# Redesigning a minibinder for a VanZ-like protein

The target is a VanZ-like domain-containing protein from Ornithinimicrobium sp. CNJ-824.

Target sequence: MVPVGTGTLYQWWLVQDVVRYDNLQHAVGFGVVGRATWEALGRRLAPPPGARAAVAWWVVVLGAGAFGALNEVVEWVLTLTLETTRVGGYDNTARDLLANLVGGVLVGGASAWEVRRGERVAGRPPGAAG

Starting binder: GEEERRRRRRRRRRRLFLGAVRSINANDLEDARRAGDVTPEQAREALRIIDAVWESAADVLDEIDA

The two are predicted to dock like this:
């Protein structure tokens, strides 16, 4: 049961909707940034086939995390230079970083799955016709 | 050939993906402006600086993938 009071219910919905949308934006946005990181680095890293899926996962997660952290730090520094009273007003930074990493984990999982699927196809002999 | 086509596709996706970050930053700054935490001029300036940082990051990824 939601809290009573029309104003309280209205405020709950607005806060809930804003937080949910922001978390989704961060997860999707930085998850795909992590994927872009893997796409740029994967050929250069050239991991062995048995490790490629795990490396893909980590590169996506770390890329999402690193670019997410860069983005939050830049925003926070800009907030300080703008002399706002809400240093954390731009950034519930821990929540944003968590959303960024969740996105990295999910997109990293999909990227690793794609690699493993590609390895299974490539490793399967074509009926010994060879 | 195929390697060149794949590289061009990755570059296009990279630019699109980093564009998503621009949308996140624009929404965050608009929320701050509506909350009264920044002026419209401050929001535009902050977004300009943030965009420049992300364009630099995209250029670096382009160089790595070149």
């Amino acid at each position: 049961m939601v809290p009573v009071g029309t104003g309280t219910l209205y405020q709950w919905w607005l806060v809930q909707d804003v937080v949910r949308y922001d978390n989704l934006q961060h997860a999707v946005g930085f998850g795909v940034v992590g994927r872009a990181t893997w796409e740029a680095l994967g050929r250069r890293l050239a991991p062995p086939p048995g490790a490629r899926a795990a490396v893909a996962w980590w590169v996506v997660v770390l890329g999402a995390g690193a670019f997410g952290a860069l983005n939050e730090v830049v925003e926070w520094v800009l907030t300080l230079t703008l002399e706002t009273t809400r240093v954390g007003g731009y950034d519930n930074t821990a929540r944003d970083l968590l959303a960024n990493l969740v996105g990295g984990v999910l997109v990293g999982g999909a990227s690793a799955w794609e690699v493993r699927r590609g390895e299974r196809v490539a490793g399967r002999p074509p009926g010994a016709a060879g | 050939g195929e390697e060149e086509r794949r590289r061009r596709r990755r570059r296009r996706r990279r630019r699109l993906f980093l564009g998503a970050v621009r949308s996140i930053n624009a929404n965050d700054l608009e929320d701050a402006r509506r909350a009264g935490d920044v002026t419209p001029e401050q929001a535009r300036e902050a977004l300009r600086i943030i965009d420049a940082v992300w364009e630099s990051a995209a250029d670096v990824l382009d160089e790595i993938d070149a």

Every structure and binding outcome here is computed, not measured.

## Helix 2 and the connecting loop

The first design is A46G/L61K/I64L. Binder Ala46 grazes target Leu78 and Leu82, Leu61 rests on target Ala40, and Ile64 meets Leu41 and Arg44. What these changes produce is weaker predicted binding. No reliable placement emerges, perhaps because lysine brings charge to a nonpolar patch or glycine loosens the helix. The starting binder remains the incumbent.

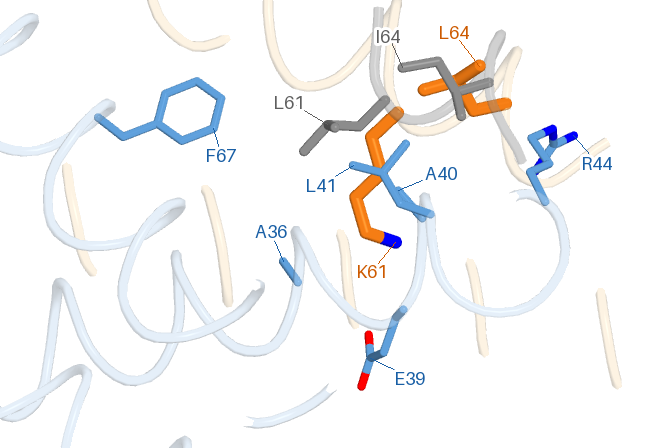
I64L and L61K near target Ala40, Leu41 and Arg44, with old side chains gray, new ones orange and target residues blue. Dashes in these pictures mark polar contacts in a single prediction; only those that persist from model to model count as bonds in the text.

In N27H/D37L, binder Asn27 starts out hydrogen-bonded to target Gln25, and Asp37 lies against Arg86. For this variant, predicted binding strength grows greatly, making it the incumbent. His27 leans on Gln25, while Leu37 brushes Thr84. Binder Arg13 trades its salt bridge with target Glu39 for contact with Ala36 and Ala40, and binder Phe17 reaches Val33. Better seating of helix 1 may explain the gain.

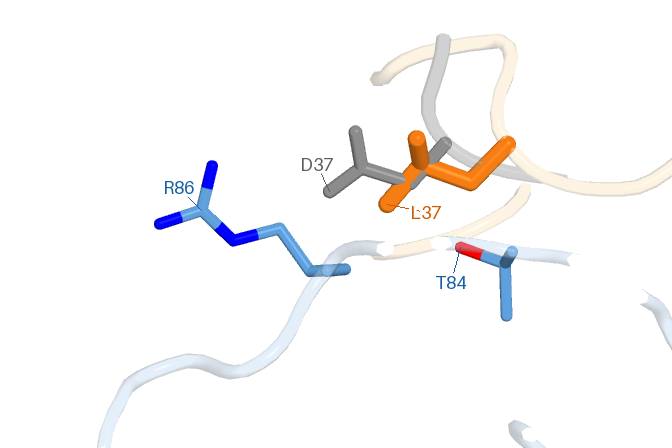
D37L beside target Thr84 and Arg86.

R13Q/D65L changes binder Arg13, on target Ala36 and Ala40, and Asp65, salt-bridged to target Arg43. Put simply, it is predicted to make the binder stick far less tightly. The model cannot place it convincingly. Leucine cannot pair with arginine and glutamine has less reach, so either change could matter.

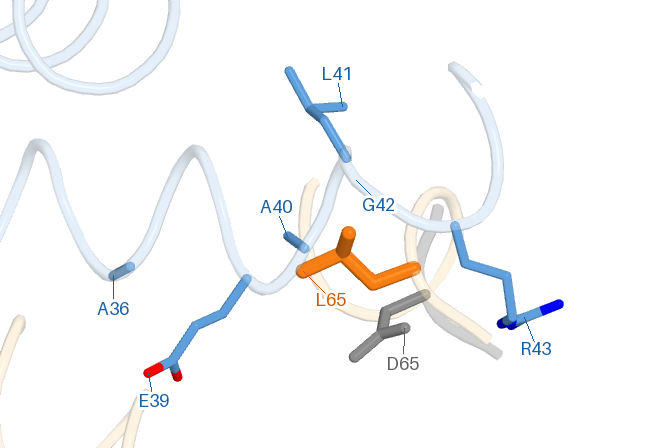
D65L, overlaid on the earlier pose, near target Ala40 and Arg43.

## The face of helix 1

R13H/I24M alters the incumbent's Arg13 along with Ile24, which touches target Gln25, His26 and Phe30. As far as predicted binding goes, the pair is highly detrimental. His13 only skims Glu39, Met24 loses Phe30, and binder Phe17 and Ala20 shed nonpolar contacts, suggesting a poorer fit along the helix.

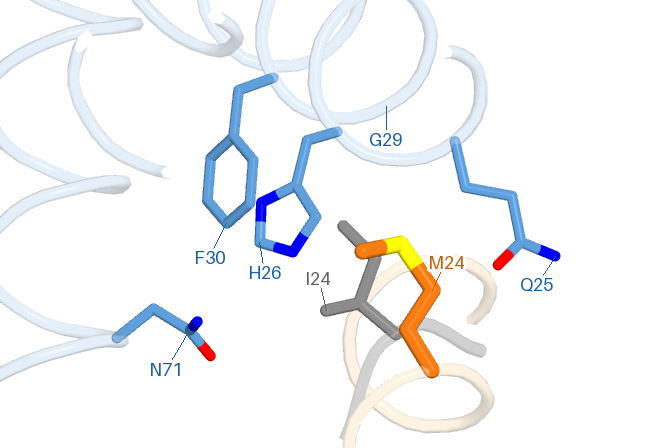
I24M beside target Gln25, His26 and Phe30.

R13H/A20V/L61A changes binder Arg13, Ala20, which faces target Gly29 and Val32, and Leu61, on Ala40. What it produces is much weaker predicted binding, with no dependable pose. Valine may crowd the close approach to Gly29, while the shorter residues may leave Ala40 uncovered.

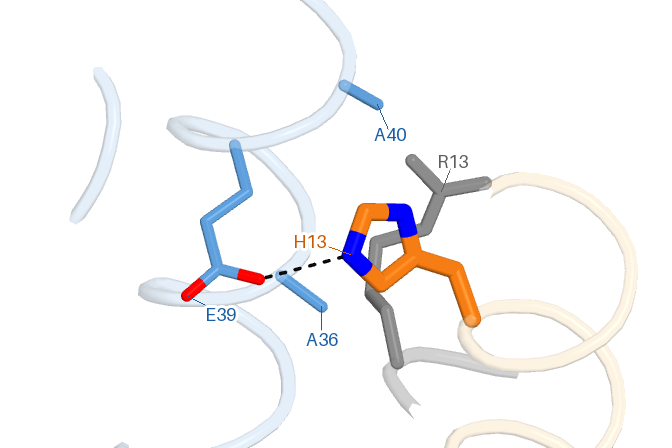
R13H near target Ala36, Glu39 and Ala40.

R9K/R13V/I24T replaces binder Arg9, which has no lasting target contact, Arg13, on target Ala36 and Ala40, and Ile24, on Gln25, His26 and Phe30. For this variant, predicted binding strength shrinks sharply, and its placement is uncertain. Valine may be too short, or threonine too polar beside Phe30.

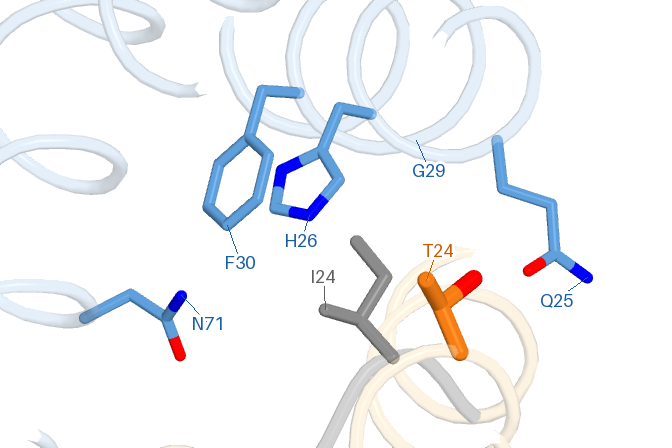
I24T near target His26 and Phe30.

R13M/A66L pairs another Arg13 change with one at binder Ala66, which makes backbone hydrogen bonds with target Arg43 and Arg44. Put simply, the binder is expected to stick much less tightly. Leu66 keeps those bonds. Met13 touches target Arg35, Ala36 and Glu39 but misses Ala40, and binder Ala20 loses Val32. Methionine's length apparently does not reproduce arginine's fit.

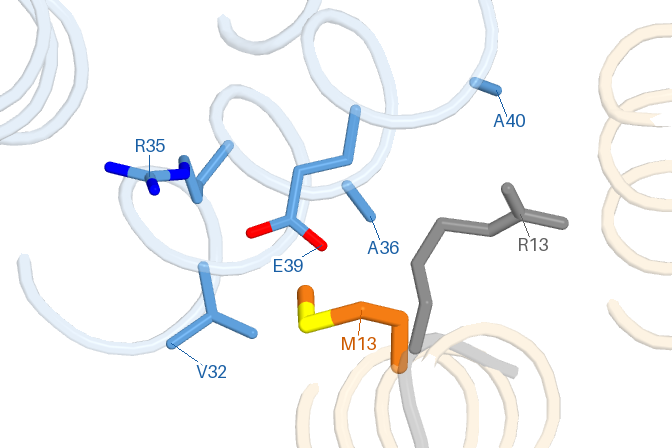
R13M among target Arg35, Ala36, Glu39 and Ala40.

In A20I/A57Q, binder Ala20 initially sits on target Gly29 and Val32, and Ala57 lightly touches Phe67. For predicted binding, the changes are strongly detrimental. Gln57 reaches Phe67 and Leu70, but Ile20 makes only faint contact despite its size. Binder Arg13 returns to its Glu39 salt bridge and Phe17 leaves Val33, so extra bulk probably displaces helix 1.

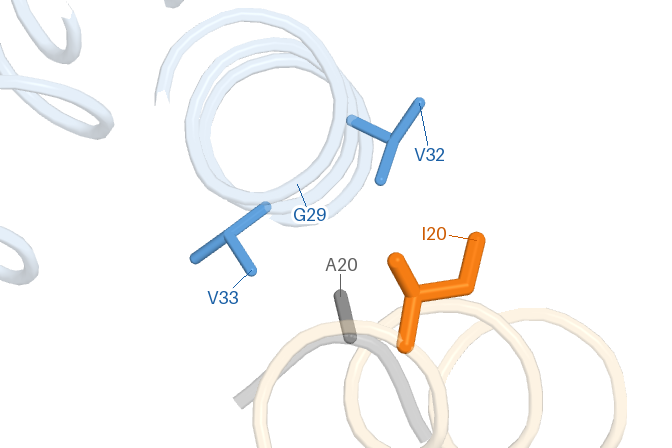
A20I facing target Gly29, Val32 and Val33.

R13W/F17Y/L37E changes binder Arg13, Phe17, which lies against target Val33, Ala36 and Phe67, and Leu37, which brushes Thr84. What results is far weaker predicted binding. Glu37 meets target Arg86, but Trp13 merely grazes Val32, Tyr17 loses Phe67, and binder Ala20 leaves its patch. The larger rings may not fit.

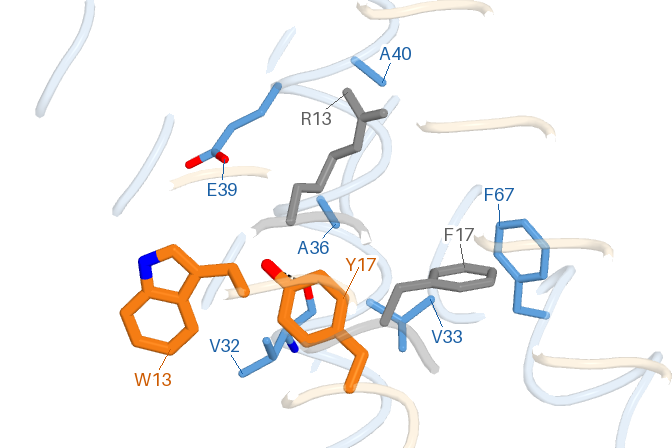
F17Y and R13W near target Val32, Val33, Ala36 and Phe67.

F17Y/I24V keeps Arg13 while changing binder Phe17, on that same nonpolar patch, and Ile24, on target Gln25, His26 and Phe30. Predicted binding strength shrinks greatly. Tyr17 moves from Val33 and Phe67 toward Val32 and Arg35, Val24 misses Phe30, and Arg13 leaves the target alanines. Tyrosine's hydroxyl may be unwelcome in the nonpolar site. The N27H/D37L design is still the incumbent.

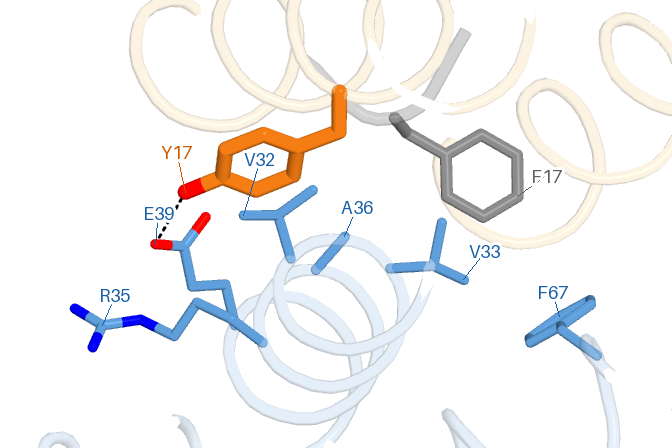
F17Y among target Val32, Val33, Arg35 and Phe67.

## Around target Phe67 and Ala40

W54F/A66S changes binder Trp54, which touches target Phe67 and Leu70 and hydrogen-bonds to Asn71, and Ala66, with its backbone bonds to Arg43 and Arg44. Put simply, the binder is predicted to stick more tightly, and this becomes the incumbent. Phe54 keeps the packing without the hydrogen bond, Ser66 keeps the backbone bonds, and binder Ala57 settles onto Phe67. The smaller ring may let helix 2 come closer.

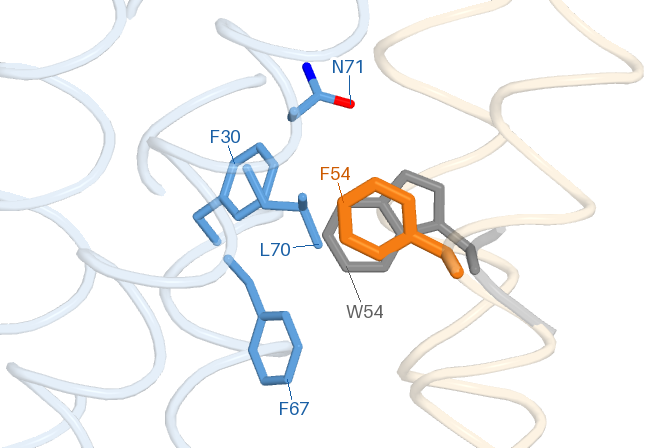
W54F beside target Phe67, Leu70 and Asn71.

R11E/R13T/L61F changes binder Arg11, which has no consistent target partner, Arg13, now spanning target Ala36, Glu39 and Ala40, and Leu61, on Ala40 and Phe67. For predicted binding, the combination is detrimental. Phe61 adds contact with Thr37 and Leu41, and Glu11 stays unengaged. Thr13 hydrogen-bonds to Glu39 but loses Ala40, which may outweigh any benefit from the ring.

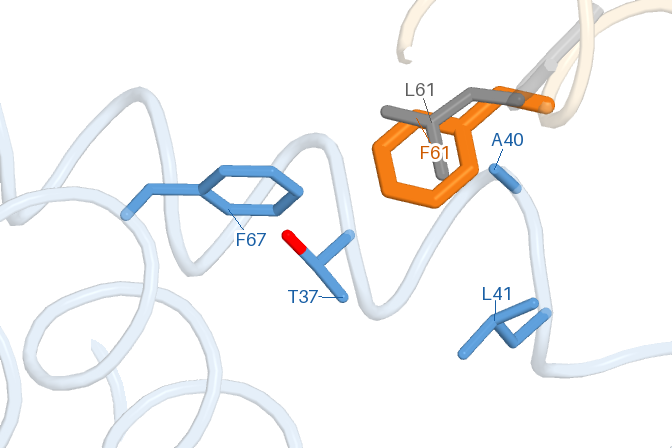
L61F among target Thr37, Ala40, Leu41 and Phe67.

R6P/L61N replaces binder Arg6, near the like-charged target Arg43, and Leu61, on Ala40 and Phe67. What it produces is much weaker predicted binding, without a trustworthy pose. Proline can disrupt a helix, and asparagine is probably too polar for this patch.

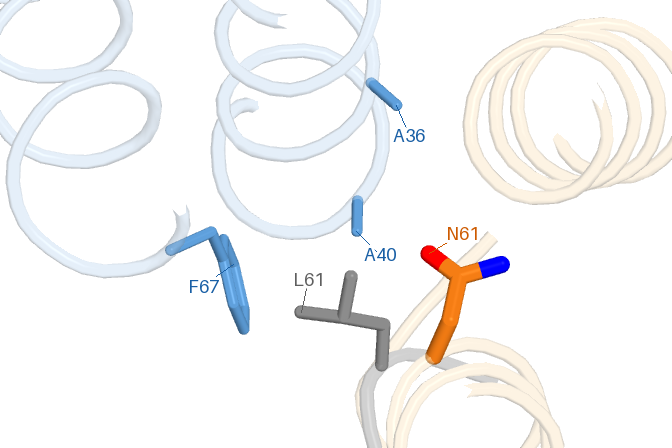
L61N, overlaid on the earlier pose, near target Ala36, Ala40 and Phe67.

I24V/A46S/L61F changes binder Ile24, touching target Gln25, His26, Gly29 and Phe30, Ala46, grazing Leu78, and Leu61, on Ala40 and Phe67. For this variant, predicted binding strength grows, and it takes over as incumbent. Val24 holds His26 and Phe30, Ser46 stays at the margin, and Phe61 covers Thr37, Ala40 and Phe67. The broader ring plausibly helps, though no change is isolated. I24V and L61F each appeared in a weaker design, so their partners seem to matter.

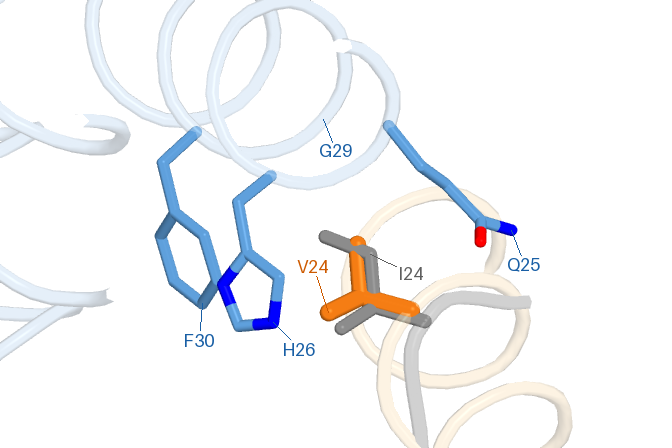
I24V beside target Gln25, His26, Gly29 and Phe30.

## The interface's polar edges

D28L/D31K replaces binder Asp28, hydrogen-bonded to target His26 but near Asp96, and Asp31, near target Asp22. Put simply, the binder is predicted to stick far less tightly. No credible pose emerges. Losing the His26 bond may cost more than easing charge repulsion returns.

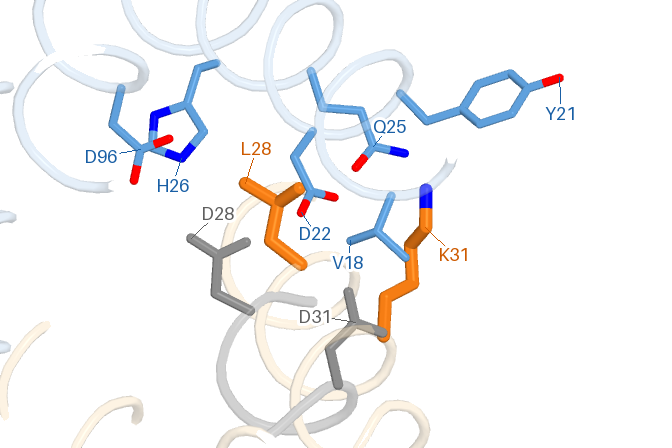
D28L and D31K near target Asp22, His26 and Asp96.

N25T/Q42N changes binder Asn25, hydrogen-bonded to target Asn71, and Gln42, which bonds to the Leu82 backbone and touches Thr84. For predicted binding, the pair is severely detrimental. Thr25 still bonds to Asn71, but Asn42 touches Leu82 without a hydrogen bond, and binder Leu37 and Glu45 lose Thr85 and Leu82, respectively. Asparagine may be too short to secure this edge.

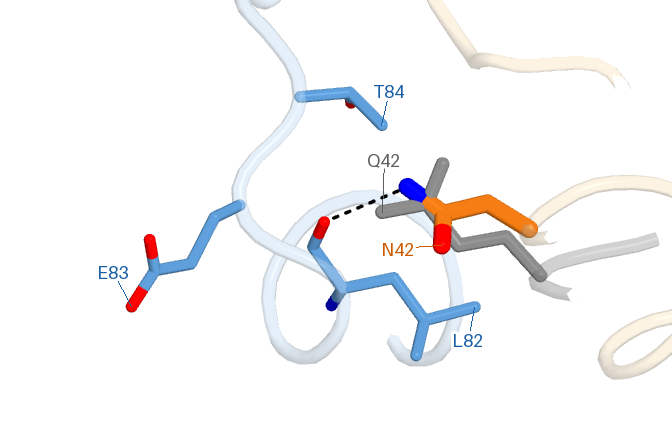
Q42N beside target Leu82, Glu83 and Thr84.

R13Q/V21A/S23A changes binder Arg13, on target Ala36, Glu39 and Ala40, Val21, lightly touching Phe30, Val33 and Asn71, and Ser23, grazing Gln25. What it produces is far weaker predicted binding. Ala23 gains a backbone hydrogen bond with Gln25, but Ala21 only skims Val33 and Gln13 keeps just Glu39. Reduced nonpolar coverage is a likely cause.

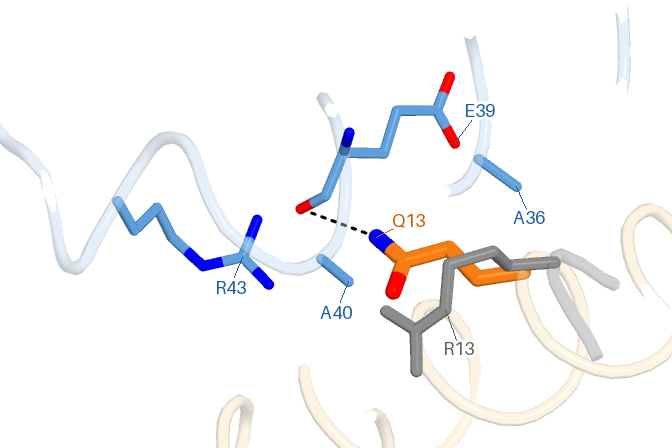
R13Q near target Ala36, Glu39, Ala40 and Arg43.

## What the target wants

The best design carries I24V/N27H/D37L/A46S/W54F/L61F/A66S. It has a confidently modelled interface and is predicted to bind far better than the start.

Final binder: GEEERRRRRRRRRRRLFLGAVRSVNAHDLEDARRAGLVTPEQARESLRIIDAVFESAADVFDEIDS

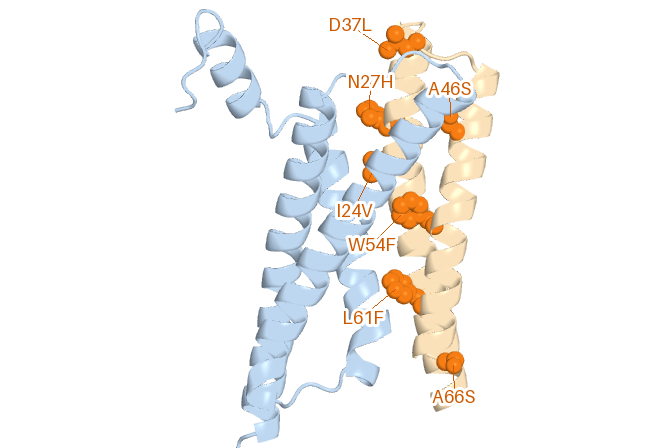
The whole final complex, with the target pale blue, the binder pale orange and side chains that differ from the start as orange spheres.

The predictions favor a nonpolar core, with binder Phe17, Phe54 and Phe61 gathered around target Phe67. Small alanines suit binder positions 20 and 57, Val24 meets target Phe30, and Ile49, Ile50 and Val53 cover target Leu70, Val74 and Leu78. Position 13 appears to need arginine's long reach across target Ala36, Glu39 and Ala40: every design replacing it fares worse, although always with other changes.

At the edges, the predictions favor His27 and Leu37, which arrive together in the largest gain. They also favor keeping the polar links from binder Asn25 to target Asn71, Asp28 to His26, Gln42 to the Leu82 backbone, and Asp65 to Arg43. Since all changes come in combinations, the cautions are inferences: avoid bulk at binder position 20, tyrosine at 17, small or polar residues at 61, and giving up a hydrogen bond merely to relieve nearby charge repulsion.